Biochemist: Our target is a bacterial catechol 2,3-dioxygenase-like enzyme of the lactoylglutathione lyase family: MAPQVSALDHLVLTVSDPEASVAFYTRVLGMRAERFLPADGTTRTALLFGAQKINLHVAGSEFAPHARAPRPGSADLCFLSPAPLSDWRAHLGALGVAVEEGPVPRTGATGPILSIYVRDPDGNLIEIANPAP

The starting binder is a nanobody: EVQLVESGGGLVQPGGSLRLSCAASGFTSRILAMAWFRQAPGKEREFVAESIYLYRPIYGASVVGRFTMSRDDSKNTVYLQMNSLRAEDTAVYYCAAESFSYFGTKYRYWGQGTLVTVSS

This is the structural model for those sequences.
């Protein structure tokens, strides 16, 4: 039987300003951050949500091995949320985060979704989605 | 050691205004968020306002439109301007903070509180 993967465990984002990214992902999107302090003193940051994480690399200081062309702003990411999009729009509006598009119907991995779009500090496209009614 | 010290509480008539301050000291890294909470006698602690690095302050539903939070990062100080005060705003007001050091709960650091009484 051929081997196969079962889940996306984590991905890496290359960011220009890690504090701006942490503020966005934790306080705008509701993720948790964890900071690791290896013996060499470099700070490493993970953003945790559900059963997954995003590891941050600072542009120009990526540690090996890394993507061949790591670049801030090159990602499109879709996150599912159980909170209604109306709650998201109110939350984003209060924070001053523009909704670039939506609500619009899209096709998710497990079925139809309804989505809104925002930008993170590096201009990555961030989709926040509910399962379609 | 990290300390948050609230000031500016007092007695004010309904419809009046007060400005609270919270001075932070002892932080070795930038502060991710500073917040105000309040607790009236016999009630649970209630969220009032939060200032998050790079984002507009957000407010609890009971105070939006009447309270304004501002932040002076050069002094590590936040302010809460409270306008159109009502009797139900009577509470002890607490300042809370979180640095970019991610060791546990969202708001690790708390002040001792300052009492605001709205009464005619």
């Amino acid at each position: 039987m051929a081997p196969q993967v079962s889940a996306l465990d984590h991905l890496v984002l290359t960011v220009s300003d890690p504090e701006a990214s942490v503020a966005f992902y934790t306080r705008v999107l509701g993720m948790r951050a964890e900071r690791f302090l290896p013996a060499d003193g470099t700070t490493r940051t993970a953003l945790l949500f559900g059963a997954q994480k995003i590891n941050l690399h600072v542009a120009g200081s990526e540690f090996a091995p890394h993507a061949r062309a790591p670049r801030p702003g090159s990602a499109d990411l879709c996150f599912l949320s159980p909170a209604p999009l109306s709650d998201w729009r109110a939350h984003l509006g209060a924070l001053g985060v523009a909704v670039e598009e939506g609500p619009v119907p899209r096709t998710g991995a497990t079925g139809p979704i309804l989505s809104i779009y925002v930008r993170d500090p590096d201009g990555n496209l961030i989709e926040i989605a509910n399962p379609a009614p | 050691e990290v300390q948050l010290v609230e000031s500016g509480g007092g007695l004010v008539q309904p419809g009046g205004s007060l400005r609270l301050s919270c001075a932070a000291s002892g932080f070795t890294s930038r502060i991710l968020a500073m917040a105000w909470f309040r607790q009236a006698p016999g009630k649970e602690r209630e969220f009032v306002a939060e200032s998050i690095y790079l984002y507009r302050p957000i407010y609890g539903a009971s105070v939006v439109g009447r309270f304004t939070m501002s932040r002076d990062d050069s002094k590590n100080t936040v302010y809460l301007q409270m306008n159109s005060l009502r009797a139900e705003d009577t509470a002890v007001y607490y300042c809370a903070a979180e640095s970019f050091s991610y060791f546990g709960t969202k708001y690790r650091y708390w002040g001792q509180g300052t009492l605001v009484t709205v009464s005619s």

Where does it sit?

Structural biologist: On the target's helical stretch from E19 to V28, between the strand around A33 and a helix end around L95. All structures and binding outcomes here are computed predictions, not measurements.

Biochemist: Binder I58, in CDR2, touches target A94 and L95, while T105, in CDR3, has no stable contact. Can I order I58T with T105V without losing binding?

Structural biologist: Yes, predicted binding improves, and this mutant becomes the current lead. T58 keeps both partners and V105 finds none, so their contacts don't explain the gain.

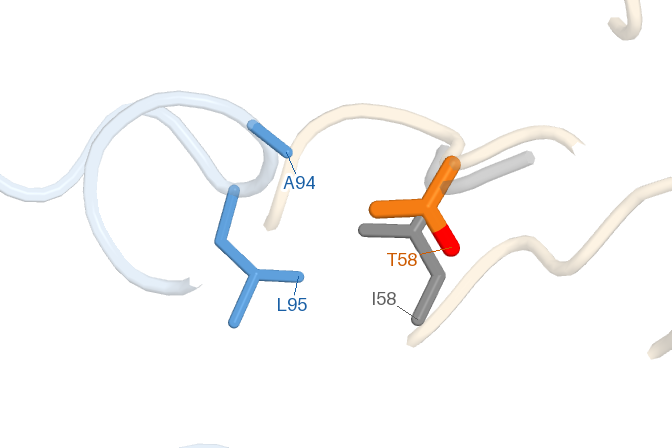
I58T beside target A94 and L95, with the old side chain gray, the new orange and the target blue. These views use one predicted model apiece and draw its polar contacts as dashes; the text counts only contacts that most of the models share.

Biochemist: T58 touches that pair, and F103, in CDR3, meets target E34. Is T58P with F103H a poorer binder than the current lead?

Structural biologist: Yes, it is predicted to be poorer. P58 loses target A94, while H103 spans target A33 to R35. Either mutation could be responsible.

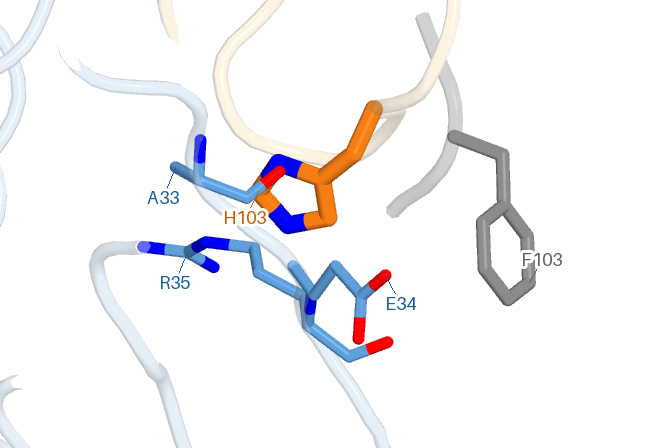
F103H beside target A33, E34 and R35.

Biochemist: Y55, in CDR2, nestles among target A23, F24, V28, L95 and V97; Y102, in CDR3, currently lacks a partner. What would you expect from Y55N with Y102R?

Structural biologist: Much weaker predicted binding, with no reliable placement. Asparagine is probably too small and polar for that hydrophobic pocket, though R102 may contribute.

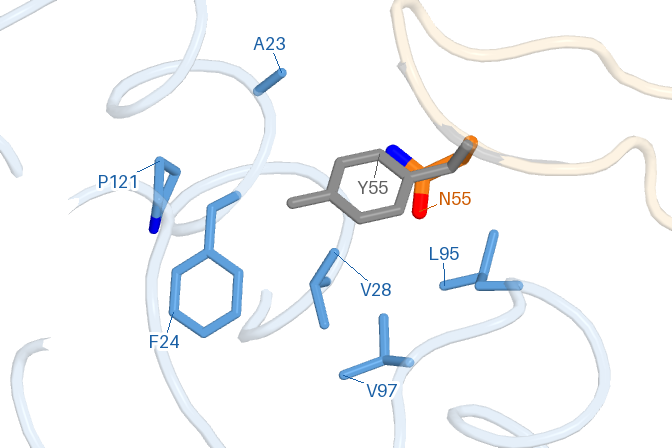
Y55N overlaid on the earlier pose, near target F24, V28 and L95.

Biochemist: I52, in CDR2, rests against target R27, and T58 against target A94 and L95. Can I safely order I52F with T58R?

Structural biologist: No, predicted binding drops sharply, and the docking is uncertain. Two larger side chains may crowd the interface.

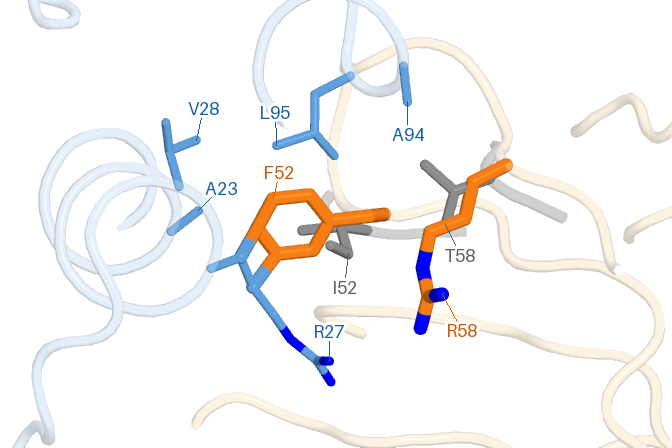
I52F and T58R near target R27, A94 and L95.

Biochemist: R56, in CDR2, touches target L95 and G96, with a backbone hydrogen bond to L95. Is R56I, with Y102L at the unengaged position, a poorer binder?

Structural biologist: Yes, in the prediction. I56 keeps those contacts and adds target A94, while L102 stays free, so the cause is unclear.

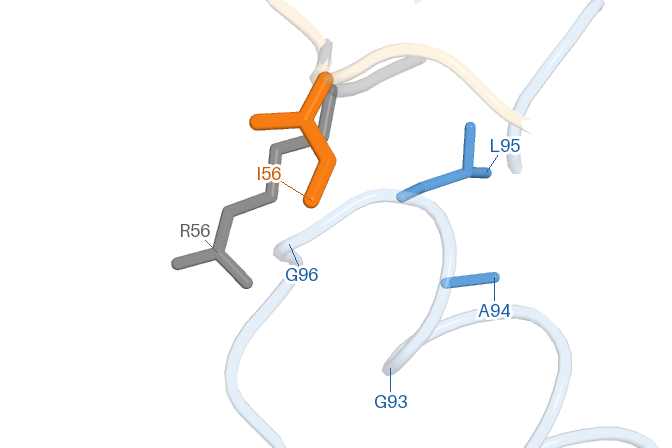
R56I beside target G93 through G96.

Biochemist: L54, in CDR2, touches target A20; F100, in CDR3, covers target E19 and V22. What should L54N with F100Y do?

Structural biologist: Weaken predicted binding greatly. Y100 keeps both partners and hydrogen-bonds to E19's backbone, but N54 disengages, and binder Y53, T58 and F103 lose contacts. Either mutation may shift how the loops sit.

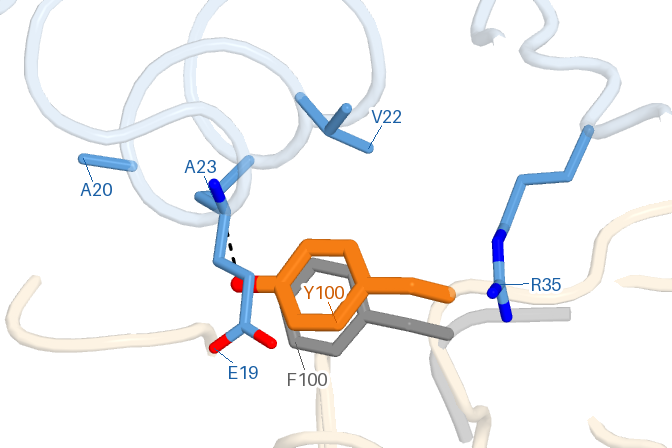
F100Y near target E19, V22 and R35.

Biochemist: R30, in CDR1, forms a salt bridge with target E19, and Y55 fills the pocket. Can I order R30T with Y55N without worry?

Structural biologist: No, expect far weaker binding. No dependable pose emerges, plausibly because a charge pair and hydrophobic packing disappear together.

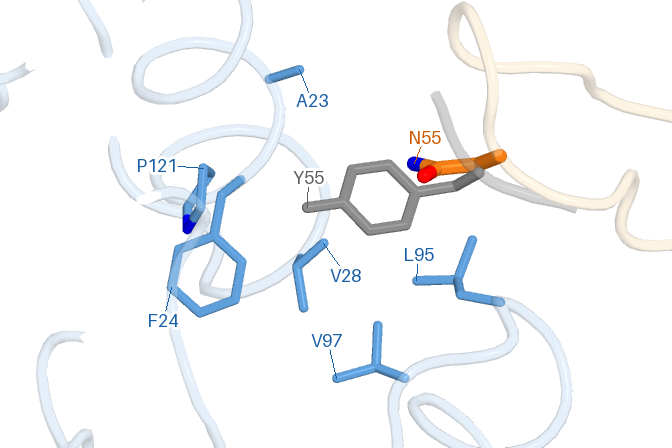
Y55N superimposed on the earlier pose, near target A23, F24 and V97.

Biochemist: E50, in CDR2, pairs with target R27. Is E50T, with Y55W at the pocket, a poorer binder?

Structural biologist: Yes, far poorer as modelled, with no trustworthy pose. Threonine cannot make the salt bridge, and tryptophan may be too bulky.

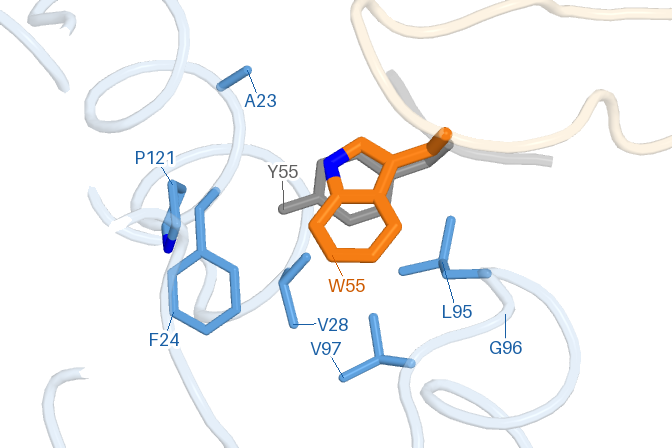
Y55W near target F24, V28, L95 and V97.

Biochemist: R56 bonds to target L95's backbone, and Y107, in CDR3, grazes target R27. What do you expect from R56N with Y107T?

Structural biologist: Weaker predicted binding. N56 keeps the bond but loses target G96, and T107 disengages. Contacts also shift elsewhere, and losing binder R30's salt bridge to target E19 may matter.

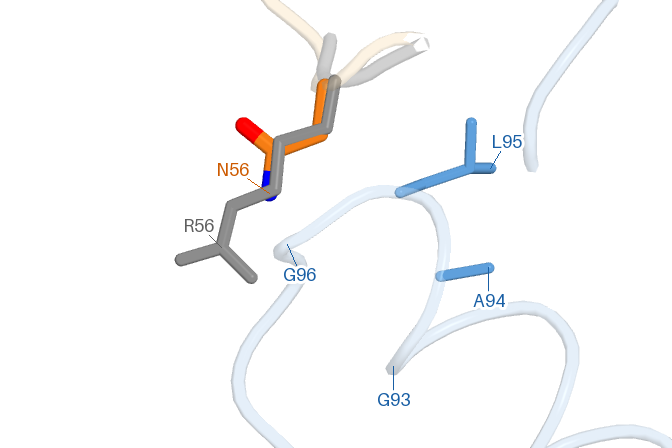
R56N beside target G93 through G96.

Biochemist: F100 lies against target E19 and V22, while Y102 is free. Is F100T with Y102R safe to order?

Structural biologist: No, computed binding falls steeply, leaving no convincing pose. Threonine probably cannot cover the surface the ring does, though its effect isn't isolated.

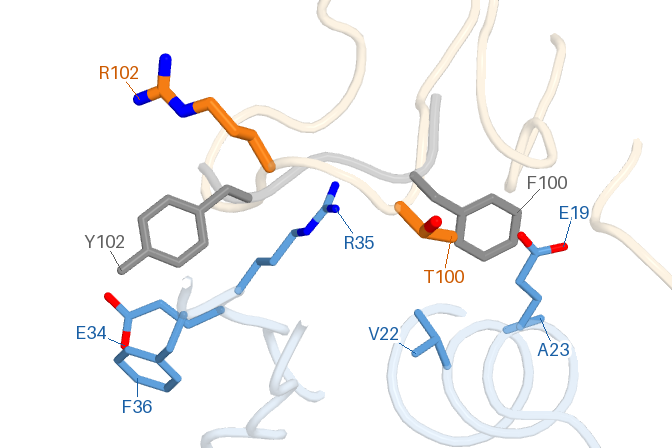
F100T and Y102R near target E19, V22 and R35.

Biochemist: Y55 occupies the pocket, and K106, in CDR3, touches and hydrogen-bonds to target R27 despite their like charges. Is Y55R with K106S poorer?

Structural biologist: Yes, predicted to be far poorer, and its placement is unresolved. Putting a charge in the pocket may cost more than easing the repulsion saves.

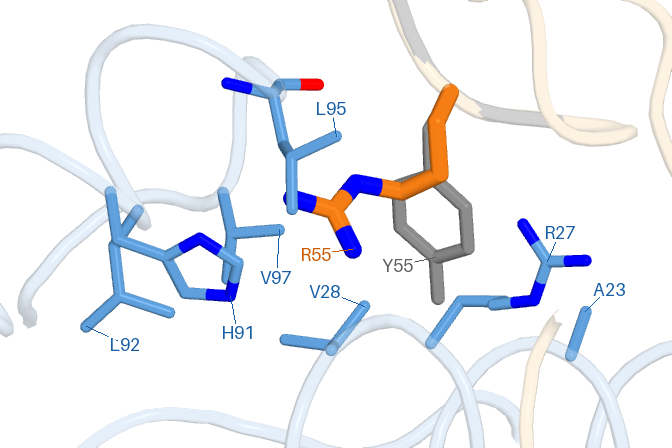
Y55R overlaid on the earlier pose, near target V28, L95 and V97.

Biochemist: E50 bridges to target R27, and Y53, in CDR2, leans on target E19. What should E50Y with Y53N do?

Structural biologist: Weaken predicted binding severely, with no credible pose. Removing the acid opposite R27 and the ring against E19 could both hurt.

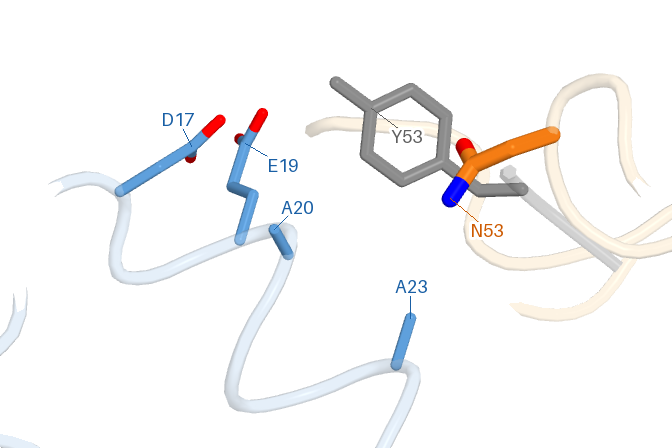
Y53N overlaid on the earlier pose, near target D17, E19 and A20.

Biochemist: Again, F100 covers target E19 and V22, and Y102 has no partner. Can I order F100K with Y102E and keep binding?

Structural biologist: No, a large drop is predicted. K100 leaves those partners for the like-charged target R35, while E102 brushes target R32 and A33. Lost packing and repulsion are plausible causes.

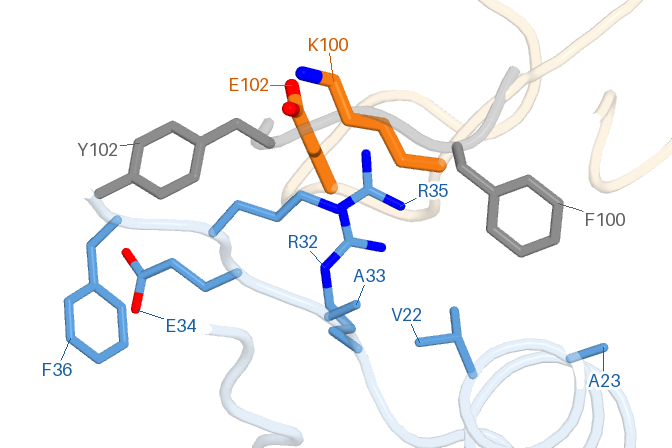
F100K and Y102E near target V22, R32, A33 and R35.

Biochemist: Y55 sits in the pocket, and F103 meets target E34. Is Y55F with F103D a poorer binder?

Structural biologist: Yes, as modelled. F55 keeps the pocket contacts, whereas D103 loses hold. That suggests aspartate is the problem, but the missing tyrosine hydroxyl could matter too.

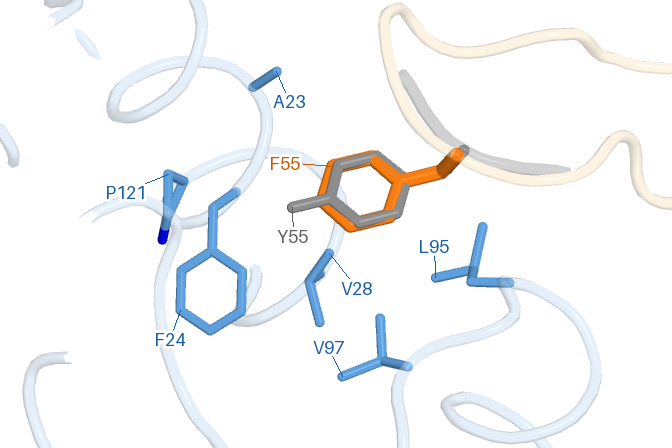
Y55F among target A23, F24, V28, L95 and V97.

Biochemist: Binder A33, in CDR1, skims target R27, and R56 bonds to target L95's backbone. What would A33W with R56P do?

Structural biologist: Greatly weaken predicted binding. W33 finds no stable partner, and P56, lacking an amide hydrogen, loses the backbone bond. Binder E50's salt bridge also breaks, suggesting that CDR2 is displaced.

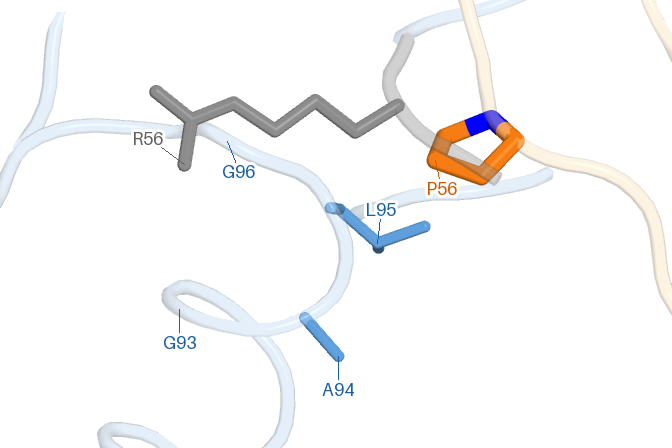
R56P beside target G93 through G96.

Biochemist: S101, in CDR3, just reaches target R35, and F103 touches target E34. Can I order S101E with F103L without losing binding?

Structural biologist: Yes, binding is expected to improve, making this the current lead. L103 settles against target V22, A33 and R35, perhaps fitting better than the ring. E101 only brushes R35, though charge attraction may help.

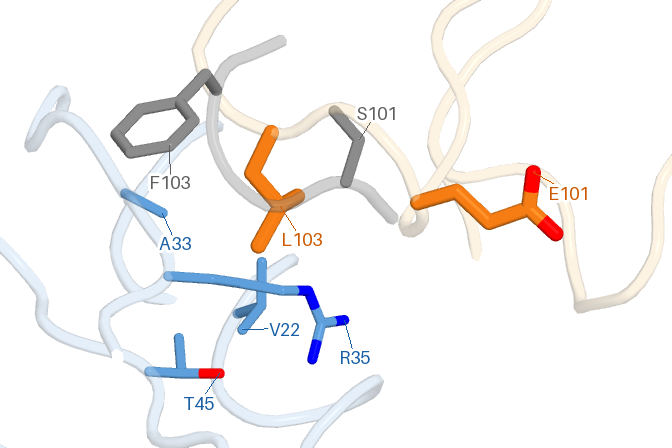
F103L and S101E near target V22, A33 and R35, with the old binder overlaid on the new pose.

Biochemist: I52 contacts target R27, and Y102 remains free. Is I52T with Y102N poorer than the current lead?

Structural biologist: No, it is a better predicted binder, and both mutations stay. T52 still touches R27, N102 remains free, and binder R30 loses a salt bridge to target D17. Binder E50 now also rests against R27, possibly because threonine leaves more room.

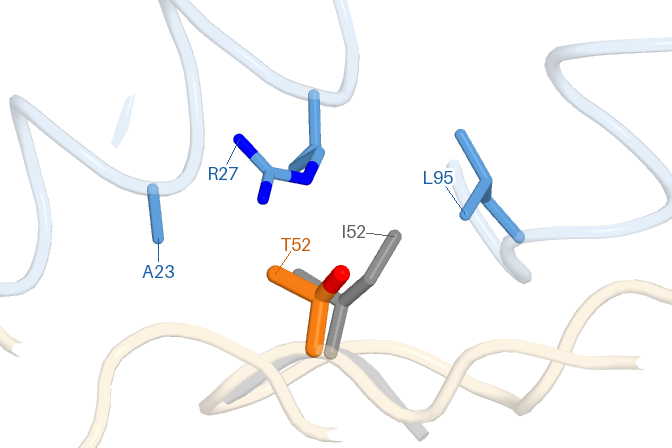
I52T near target A23, R27 and L95.

Biochemist: Which design comes out best overall?

Structural biologist: That one, carrying I52T, I58T, S101E, Y102N, F103L and T105V. Its interface is confidently modelled, and its predicted binding is far better than the start's: EVQLVESGGGLVQPGGSLRLSCAASGFTSRILAMAWFRQAPGKEREFVAESTYLYRPTYGASVVGRFTMSRDDSKNTVYLQMNSLRAEDTAVYYCAAESFENLGVKYRYWGQGTLVTVSS

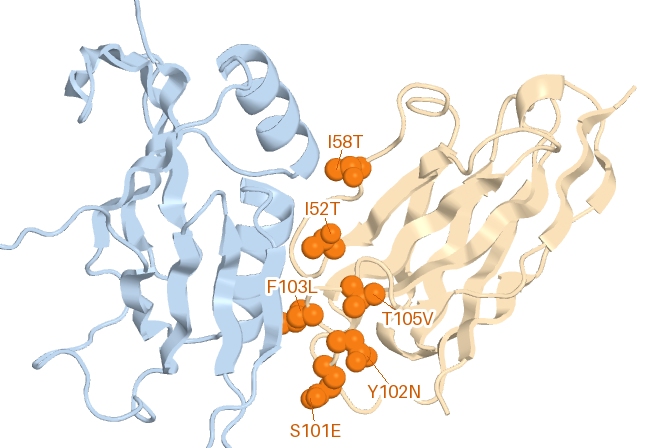
The final complex, with the target pale blue, the binder pale orange and the mutated side chains as orange spheres.

Biochemist: So what does this target want?

Structural biologist: The predictions favor tyrosine at binder position 55 for the hydrophobic pocket, with R56 bonding to target L95's backbone. Around target E19, A20 and V22, they favor the binder's positive R30, aromatic Y53 and F100, and nonpolar L54. Target R27 is met by the binder's acidic E50 and E98 and compact T52. Threonine suits binder position 58, and leucine at 103, alongside E101, suits the target's strand.

The mutations come in pairs, so individual preferences are inferences. Still, the predictions argue against small polar, charged or oversized residues at binder position 55, proline at 56, added bulk at 52 and 58 together, and replacing E50 or F100.